# Recognizing a helical face of a Devosia Hpt domain protein

A helical surface that mixes charged and nonpolar side chains poses a double problem. A partner must cover the nonpolar patches while compensating any charges it takes out of water. The target here, an Hpt domain-containing protein from Devosia, presented such a surface to an antibody Fv.

Target sequence: MTEPVPFEITMAALREHFTTRARSEGEELKLLAGTVVVDETALKRIRRIAHSLAGAAAIFGMPAVSTEAADLEEAIVDGAPENDIASQSTLLADRLTNLGSCQPA

Starting antibody: VH: EVQLVESGGGLVQPGGSLRLSCAASGFTSSNNEFHWVRQAPGKGLEWVAAIFAGVGTTYYADSVKGRFTISADTSKNTAYLQMNSLRAEDTAVYYCSRYDGKTNALVWGQGTLVTVSS VL: DIQMTQSPSSLSASVGDRVTITCRASQDIFFDLAWYQQKPGKAPKLLIYSADRLESGVPSRFSGSRSGTDFTLTISSLQPEDFATYYCQQNLLLPLTFGQGTKVEIK

A model of the two together, with the target as the first chain:
């Protein structure tokens, strides 16, 4: 009889899998945040990343990522100024690129 | 450029063992996520196992759990699949894959054929 | 496990036709879906990642879209080199799971 993988081991592998993707999306967000004022395509891509992270990050127990992504998505939907969207995108990007990092002083 | 080269496939009798190797090159991180995916002749793709080489955590499909062991040697940038108690239904091309977080998708080797037959 | 239900299992079309392949996830996977092309004797090749992003070097006639848990791969004008089997794959949860495949045959 096959048994399910123990929950804590499964969650560790799933979290590492998500972290690899999330760091890469953070790097993309940094680039996009720098172009959102001049490139409407960047805004659509930022919204897509935010929407995806808001849902997925909650599954992996990363509420700060989930909340920041949801707030960023909401700001885009609500038509916030592009400078505000760029600022929120940079904040989220910094969090994503530092996932799993030891942060000395 | 990322490259994955599998080896170790061959013909083996039921109940036998084989060890597959996957030599990886072009990676920039020691924390690599390796997968084995297999494809039986004329059939679709089936995920088999994963290892998160940096931490050593492993995960297996139910169909191979207890019989297959995935491992890695980070100093050689190589992943392995030890296959024991082989069955006819394990006959497949075995692909080594690396998960690429940039594309949120798999990078594939060319595959190695394992045939389990009397 | 997340099941990926892909349709059709096979199709025949002429050069220049628009081809649509669909994939349904058994639960929400957000945008964590990839499309692969596999030709006989070759490894799968990435076409579309994150549901709708085109991989570098892939012709623009390929596109992907998402509506909830339904995902679509579209080839806007089929070419002779597009004869292949196509697979969707979810990347949200382990085990990673694939659709059953769609074999595209050119008349």
């Amino acid at each position: 009889m096959t048994e399910p993988v123990p929950f804590e081991i499964t969650m560790a592998a799933l979290r590492e899998h998500f972290t690899t993707r999330a760091r890469s999306e953070g790097e993309e967000l940094k680039l996009l945040a720098g172009t959102v004022v001049v490139d409407e395509t960047a805004l659509k891509r930022i919204r897509r990343i935010a929407h995806s992270l808001a849902g997925a990050a909650a599954i992996f127990g990363m509420p700060a990522v989930s909340t920041e992504a949801a707030d960023l998505e909401e700001a885009i939907v609500d038509g916030a100024p592009e400078n505000d969207i760029a600022s929120q995108s940079t904040l989220l990007a910094d969090r994503l690129t530092n996932l799993g990092s030891c942060q000395p002083a | 450029e990322v490259q994955l080269v599998e080896s170790g496939g061959g013909l083996v009798q039921p109940g036998g063992s084989l060890r597959l190797s996957c030599a990886a090159s072009g990676f920039t991180s020691s924390n690599n996520e390796f997968h084995w995916v297999r494809q039986a002749p004329g059939k679709g793709l089936e995920w088999v196992a994963a290892i998160f080489a940096g931490v050593g955590t492993t995960y297996y499909a139910d169909s191979v759990k207890g019989r297959f062991t995935i491992s890695a040697d980070t100093s050689k940038n190589t992943a392995y699949l030890q296959m024991n108690s082989l069955r006819a239904e394990d006959t497949a091309v075995y692909y080594c894959s690396r998960y690429d977080g940039k594309t949120n998708a798999l990078v594939w080797g060319q595959g190695t054929l394992v045939t389990v037959s009397s | 496990d997340i099941q990926m239900t892909q349709s059709p299992s096979s199709l025949s079309a002429s050069v220049g036709d628009r081809v649509t392949i669909t994939c349904r996830a058994s639960q929400d996977i957000f945008f964590d879906l990839a499309w692969y092309q596999q030709k006989p004797g070759k490894a799968p090749k990435l076409l579309i990642y994150s549901a709708d992003r085109l991989e570098s070097g892939v012709p623009s006639r390929f596109s992907g879209s998402r509506s909830g848990t339904d995902f679509t791969l579209t080839i806007s004008s089929l070419q002779p080199e597009d004869f292949a089997t196509y697979y969707c794959q979810q990347n949200l949860l382990l085990p990673l799971t694939f659709g059953q495949g769609t074999k595209v045959e050119i008349k």

All structures and outcomes below were computational predictions, with no laboratory measurement behind them. Residues are numbered sequentially along each chain.

In the starting model, the heavy chain lay against the target helix bearing Ala13, His17 and Arg21. The light chain also touched that helix and reached across to the target stretch from Arg45 to Phe60. Each mutant was made from, and compared with, the best design at that point, called the parent.

## The heavy-chain CDR2 loop

The first mutant changed heavy-chain phenylalanine 52 to alanine, heavy-chain threonine 58 to lysine and light-chain leucine 94 to glutamate. The phenylalanine had rested against target Ala13, Glu16 and His17, and the leucine against target Leu14, while the threonine had no consistent partner. For this mutant, predicted binding deteriorated sharply, and no reliable binding mode emerged. A carboxylate beside a nonpolar patch may have been costly, but its effect could not be separated from the others.

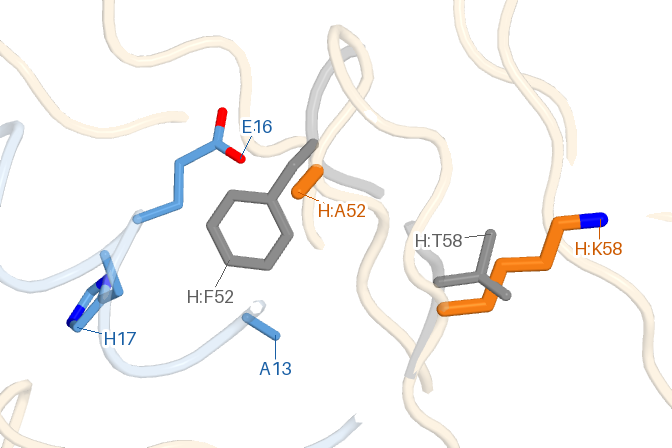
Heavy-chain phenylalanine 52 to alanine and threonine 58 to lysine are overlaid on the parent's pose near target Ala13, Glu16 and His17, with old side chains gray, new ones orange and target residues blue. Throughout, dashed lines are the polar contacts of just the one model drawn; the discussion ignores those that don't recur across predictions.

Heavy-chain threonine 57 to valine altered a residue that only grazed target Ile9 and Ala13. Modelled binding improved over the parent. Valine settled against both residues, and heavy-chain Asn31 gained contact with target Thr20. Replacing a hydroxyl with a methyl group probably suited this nonpolar spot while preserving the branched shape. This mutant became the parent.

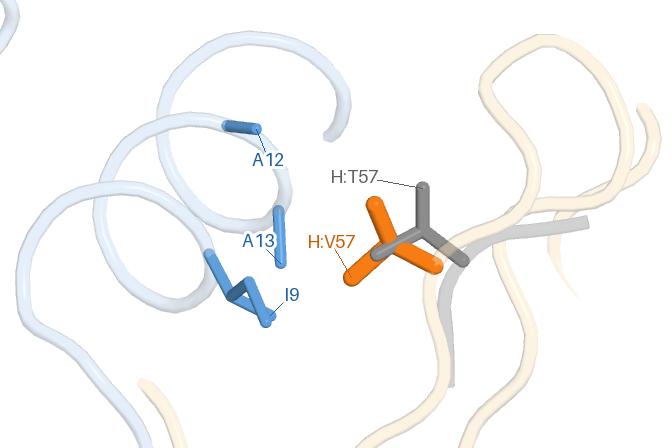
Heavy-chain threonine 57 to valine is shown with target Ile9, Ala12 and Ala13.

## Around target His17 and Phe60

Heavy-chain glutamate 33 to serine and tyrosine 99 to leucine were combined with light-chain phenylalanine 31 to methionine. The glutamate had hydrogen-bonded to target His17, the tyrosine had covered target His17, Thr20 and Arg21, and the phenylalanine had lain against target Arg48 and His51. Relative to the parent, the mutant was expected to bind far worse. It could not be placed with confidence, though disturbing several partners of the same histidine was a plausible cause.

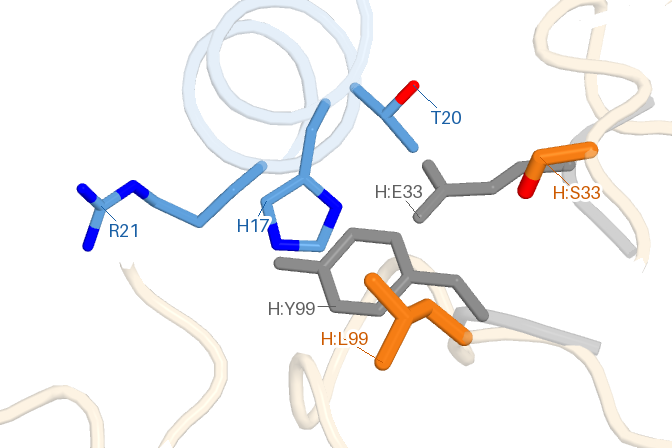
Heavy-chain tyrosine 99 to leucine and glutamate 33 to serine are overlaid on the parent's pose beside target His17, Thr20 and Arg21.

Next came heavy-chain glycine 101 to tyrosine and lysine 102 to aspartate, with light-chain leucine 93 to serine. The glycine had brushed target Thr20, Arg21 and Ser24, the lysine had brushed that same serine, and the leucine had met target Leu14 and Phe60. The computed effect was a much looser hold, with no dependable geometry. Crowding, charge reversal or lost nonpolar contact could each have contributed.

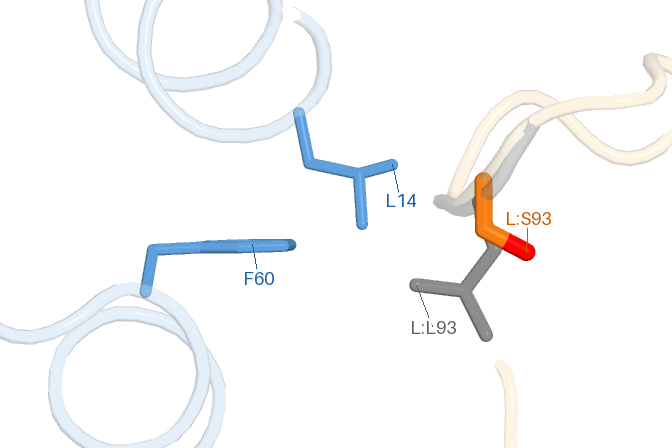
Light-chain leucine 93 to serine is overlaid on the parent's pose beside target Leu14 and Phe60.

Heavy-chain tyrosine 59 to phenylalanine accompanied light-chain asparagine 91 to tyrosine and leucine 92 to methionine. The original tyrosine had touched target Val5 and the leucine target Phe60, while the asparagine shared a backbone hydrogen bond with target His17. For this combination, predicted binding fell steeply and the orientation became uncertain. A backbone bond can survive a side-chain replacement in principle, but a bulky ring at light-chain position 91 might have displaced the loop.

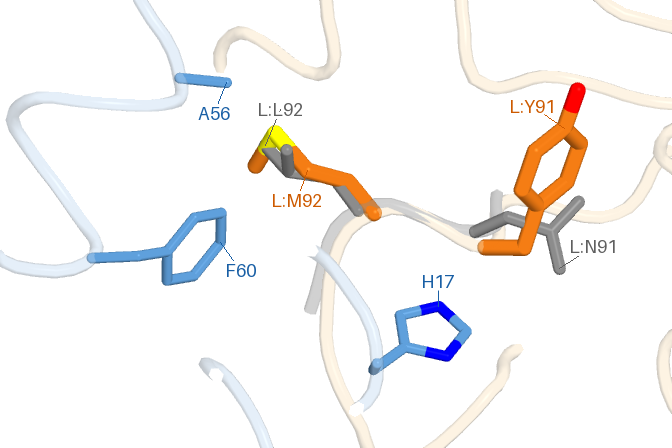
Light-chain leucine 92 to methionine and asparagine 91 to tyrosine are overlaid on the parent's pose near target His17, Ala56 and Phe60.

## The light-chain CDR2 loop

Light-chain arginine 53 to lysine altered a residue that formed a salt bridge with target Glu28 and lay against the similarly charged target Arg45. Modelled binding deteriorated versus the parent. Lysine lost both the bridge and the packing, yet remained near the target arginine. It apparently kept the repulsion without the interactions that had offset it.

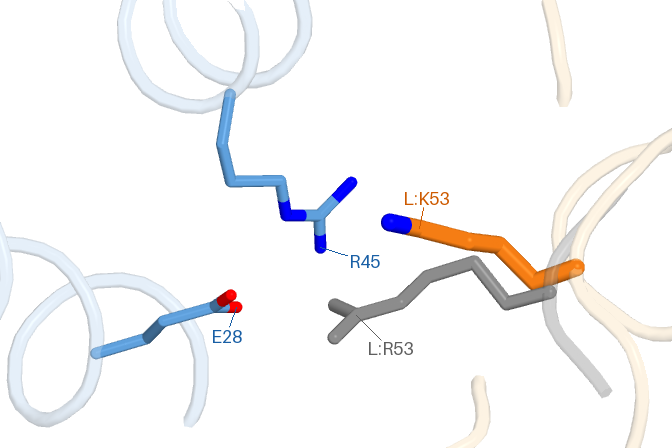
Light-chain arginine 53 to lysine is shown with target Glu28 and Arg45.

Light-chain aspartate 52 to serine changed the salt-bridge partner of target Arg48. Relative to the parent, this mutant was predicted to bind far worse, and no credible complex emerged. Because the mutation stood alone, the loss could be assigned to this position. A short, neutral hydroxyl probably could not replace a carboxylate opposite the guanidinium group.

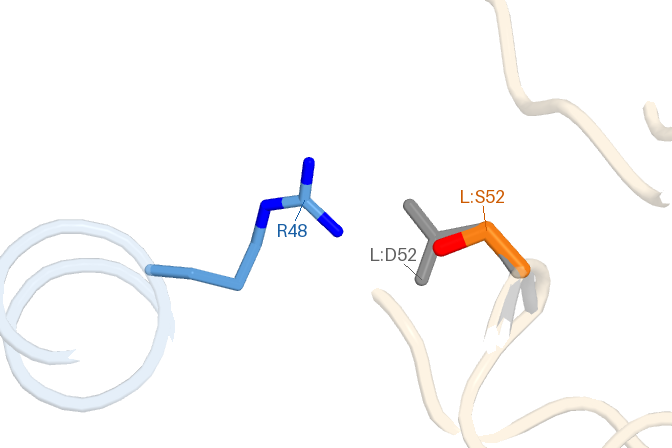
Light-chain aspartate 52 to serine is overlaid on the parent's pose beside target Arg48.

## Target Glu16 to Arg21 and the neighboring helix

Heavy-chain phenylalanine 52 to asparagine replaced the ring lying over target Ala13, Glu16 and His17. The computed hold was neither appreciably tighter nor looser, and the parent was retained. Asparagine touched only target Glu16, and heavy-chain Tyr59 lost contact with target Val5. The ring's broader coverage therefore seemed to offer little advantage over a smaller polar group.

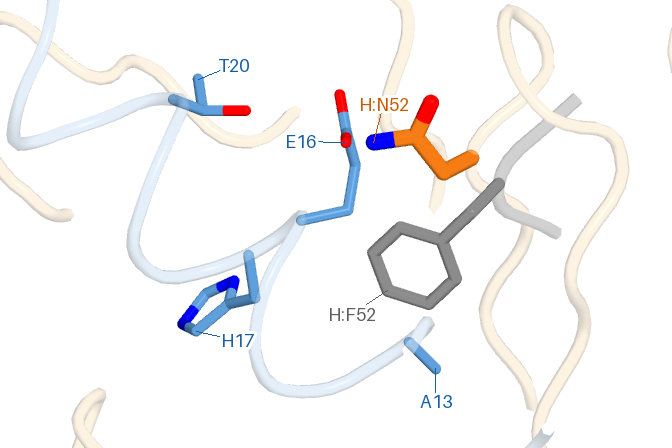
Heavy-chain phenylalanine 52 to asparagine is shown with target Ala13, Glu16, His17 and Thr20.

Heavy-chain valine 55 to threonine was joined by light-chain phenylalanine 30 to leucine and leucine 92 to threonine. The valine had contacted target Glu16, the phenylalanine target Gly55, Ala56 and Ile59, and the leucine target Phe60. For this mutant, expected binding deteriorated greatly, leaving no trustworthy structure. Glycine and alanine leave a flat area on a helix that a ring can cover, so reduced nonpolar coverage in that region was one possible explanation.

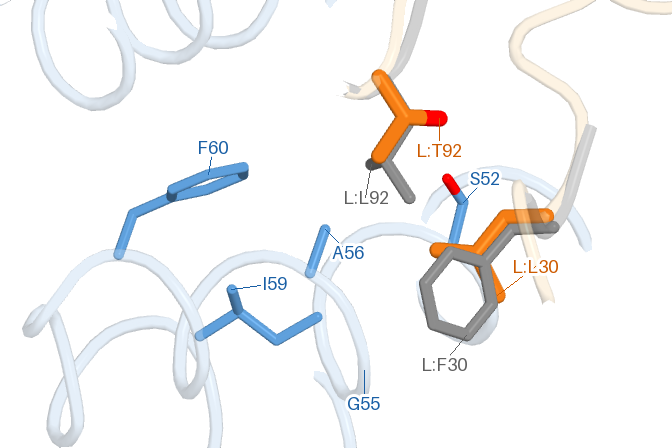
Light-chain phenylalanine 30 to leucine and leucine 92 to threonine are overlaid on the parent's pose near target Ser52, Gly55, Ala56, Ile59 and Phe60.

Heavy-chain tyrosine 99 to leucine returned, now with light-chain aspartate 32 to asparagine and arginine 53 to tyrosine. The original tyrosine had spanned target His17, Thr20 and Arg21. The aspartate had paired with target Arg21, and the arginine with target Glu28 while touching target Arg45. Predicted binding declined versus the parent.

The new leucine no longer reached target His17, the asparagine hydrogen-bonded to target Arg21 and Ser52, and the new tyrosine lay against target Arg45. Heavy-chain Glu33 gained a hydrogen bond to target Thr20, and heavy-chain Tyr59 moved from target Val5 to Thr10 and Ala13. Light-chain Phe30 and Leu92 lost target Ile59 and Phe60, respectively. The new interactions probably did not repay the lost salt bridges and packing.

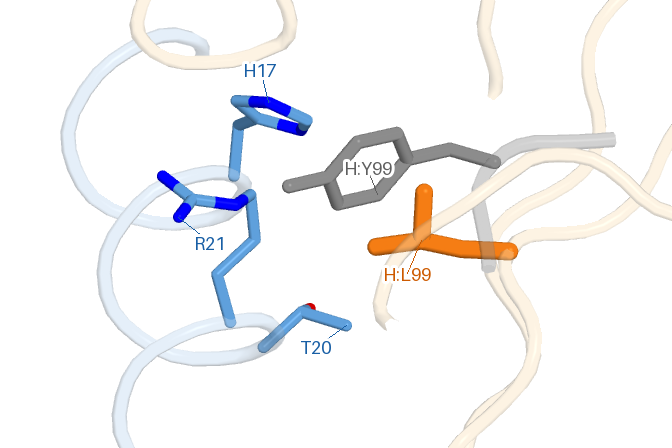
Heavy-chain tyrosine 99 to leucine is shown with target His17, Thr20 and Arg21.

Another mutant combined heavy-chain glycine 101 to leucine with light-chain phenylalanine 31 to lysine and leucine 92 to arginine. The glycine had skimmed target Thr20, Arg21 and Ser24, the phenylalanine had met target Arg48 and His51, and the leucine had met target Phe60. Against the parent, it was computed to bind much more weakly, in no well-defined orientation. Adding positive charges opposite an arginine-rich face may have caused repulsion, although crowding at the former glycine was also possible.

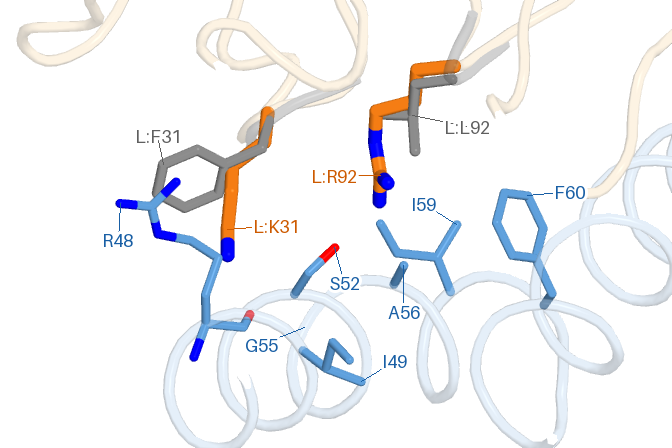
Light-chain leucine 92 to arginine and phenylalanine 31 to lysine are overlaid on the parent's pose near target residues including Arg48, Ser52, Ile59 and Phe60.

Heavy-chain asparagine 31 to aspartate and tyrosine 99 to asparagine came with light-chain leucine 94 to arginine. Both original heavy-chain residues had touched target Thr20, with the tyrosine also covering target His17 and Arg21. The leucine had rested on target Ala13 and Leu14. The predicted result was a far looser hold, without a reliable placement. Light-chain position 94 had now received a charge of either sign in a poorly rated mutant, suggesting a nonpolar preference, though neither mutation was isolated.

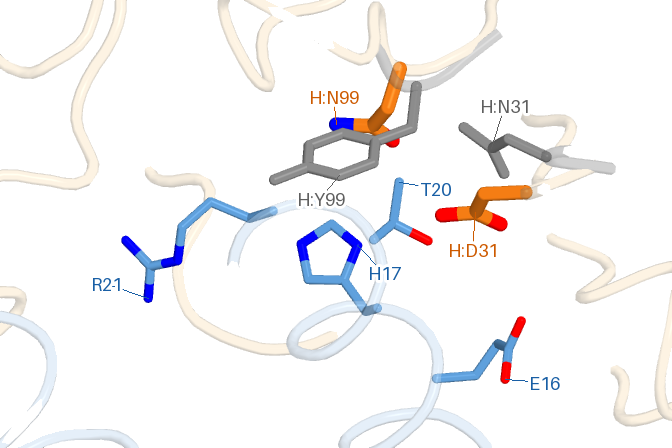
Heavy-chain tyrosine 99 to asparagine and asparagine 31 to aspartate are overlaid on the parent's pose beside target Glu16, His17, Thr20 and Arg21.

Within the heavy chain, asparagine 31 to glycine, glutamate 33 to lysine and asparagine 104 to glycine were made together. The asparagines had contacted target Thr20 and Arg21, respectively, and the glutamate had hydrogen-bonded to target His17. For this mutant, modelled binding worsened severely, and new contacts could not be assigned. Charge reversal beside the histidine was a likely liability, and the glycines may have added flexibility while removing packing.

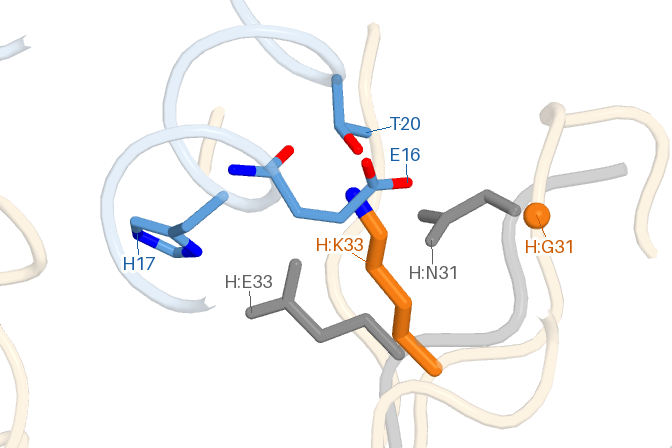
Heavy-chain glutamate 33 to lysine and asparagine 31 to glycine are overlaid on the parent's pose beside target Glu16, His17 and Thr20.

## The CDR1 loops and the rim near target Arg45

Heavy-chain serine 29 to glycine and glycine 54 to asparagine were combined with light-chain arginine 53 to leucine. Neither heavy-chain residue had a regular target partner, whereas the arginine bridged to target Glu28 and lay against target Arg45. Predicted binding improved over the parent, and all three mutations were carried forward.

The antibody shifted on the target. The leucine lay against target Lys44 and Arg45, the new glycine grazed target Glu27, and the asparagine found no lasting contact. Heavy-chain Ser30 gained hydrogen bonds to target Glu27, and heavy-chain Phe52 exchanged target Ala13 for Thr20. Heavy-chain Glu33 kept its hydrogen bond to target His17 but lost the packing, and heavy-chain Tyr59 left target Val5. Leucine may have covered the aliphatic stems of the basic side chains without repelling them, while glycine may have let its loop adjust. No single mutation could be credited.

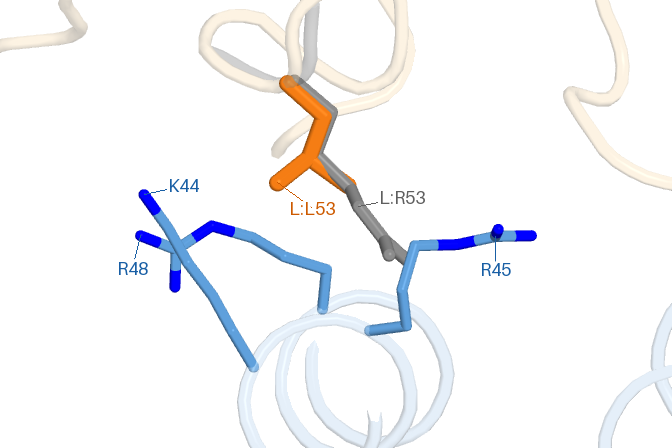
Light-chain arginine 53 to leucine is shown with target Lys44, Arg45 and Arg48, the earlier antibody being overlaid on the new pose.

Light-chain phenylalanine 30 to threonine replaced a ring that now covered target His51, Ser52, Gly55 and Ala56. Relative to the parent, the mutant was expected to bind worse. Threonine still touched target His51 and Ser52 and hydrogen-bonded to the serine, but no longer reached target Gly55 or Ala56. Light-chain Phe31 lost its backbone hydrogen bond to target Ser52, while heavy-chain Glu33 regained packing against target His17. In effect, one hydrogen bond seemed to have replaced another at the cost of nonpolar coverage.

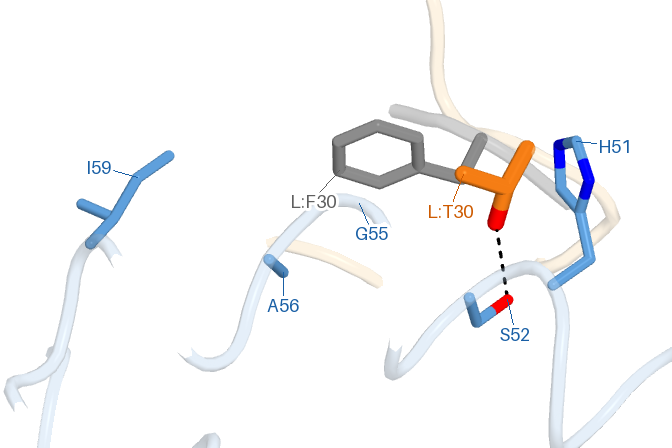
Light-chain phenylalanine 30 to threonine is shown with target His51, Ser52, Gly55, Ala56 and Ile59.

## The interface as a whole

The best design carried heavy-chain serine 29 to glycine, glycine 54 to asparagine and threonine 57 to valine, together with light-chain arginine 53 to leucine. It was predicted to bind far better than the starting antibody, with moderate confidence in the modelled interface.

Final antibody: VH: EVQLVESGGGLVQPGGSLRLSCAASGFTGSNNEFHWVRQAPGKGLEWVAAIFANVGVTYYADSVKGRFTISADTSKNTAYLQMNSLRAEDTAVYYCSRYDGKTNALVWGQGTLVTVSS VL: DIQMTQSPSSLSASVGDRVTITCRASQDIFFDLAWYQQKPGKAPKLLIYSADLLESGVPSRFSGSRSGTDFTLTISSLQPEDFATYYCQQNLLLPLTFGQGTKVEIK

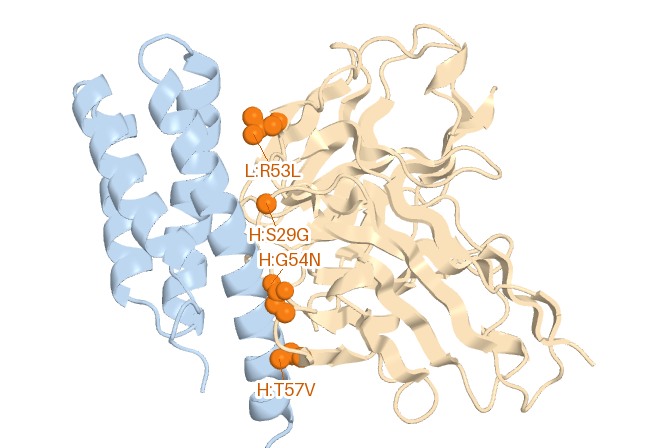
The final complex is shown with the target pale blue, the antibody pale orange and side chains that differ from the start as orange spheres.

The clearest preferences came from single mutations. The predictions favored a carboxylate at light-chain position 52 opposite target Arg48, a broad nonpolar ring at light-chain position 30 over target Gly55 and Ala56, and valine over threonine at heavy-chain position 57 beside target Ala13. Heavy-chain position 52 accepted either phenylalanine or asparagine. Lysine was disfavored at light-chain position 53, where the best design placed a neutral leucine against target Lys44 and Arg45.

Combined mutations gave less certain support for keeping heavy-chain Glu33 and Tyr99 at target His17, light-chain Asp32 at target Arg21, and light-chain Phe31 at target Arg48 and His51. They also pointed to nonpolar residues at light-chain positions 92 to 94, although only the last kept steady contact in the final model. Overall, the predictions favored acidic partners for target Arg21 and Arg48 and nonpolar cover for the helical patches, and they disfavored new charges on those patches or uncompensated positive charge beside the target's arginines.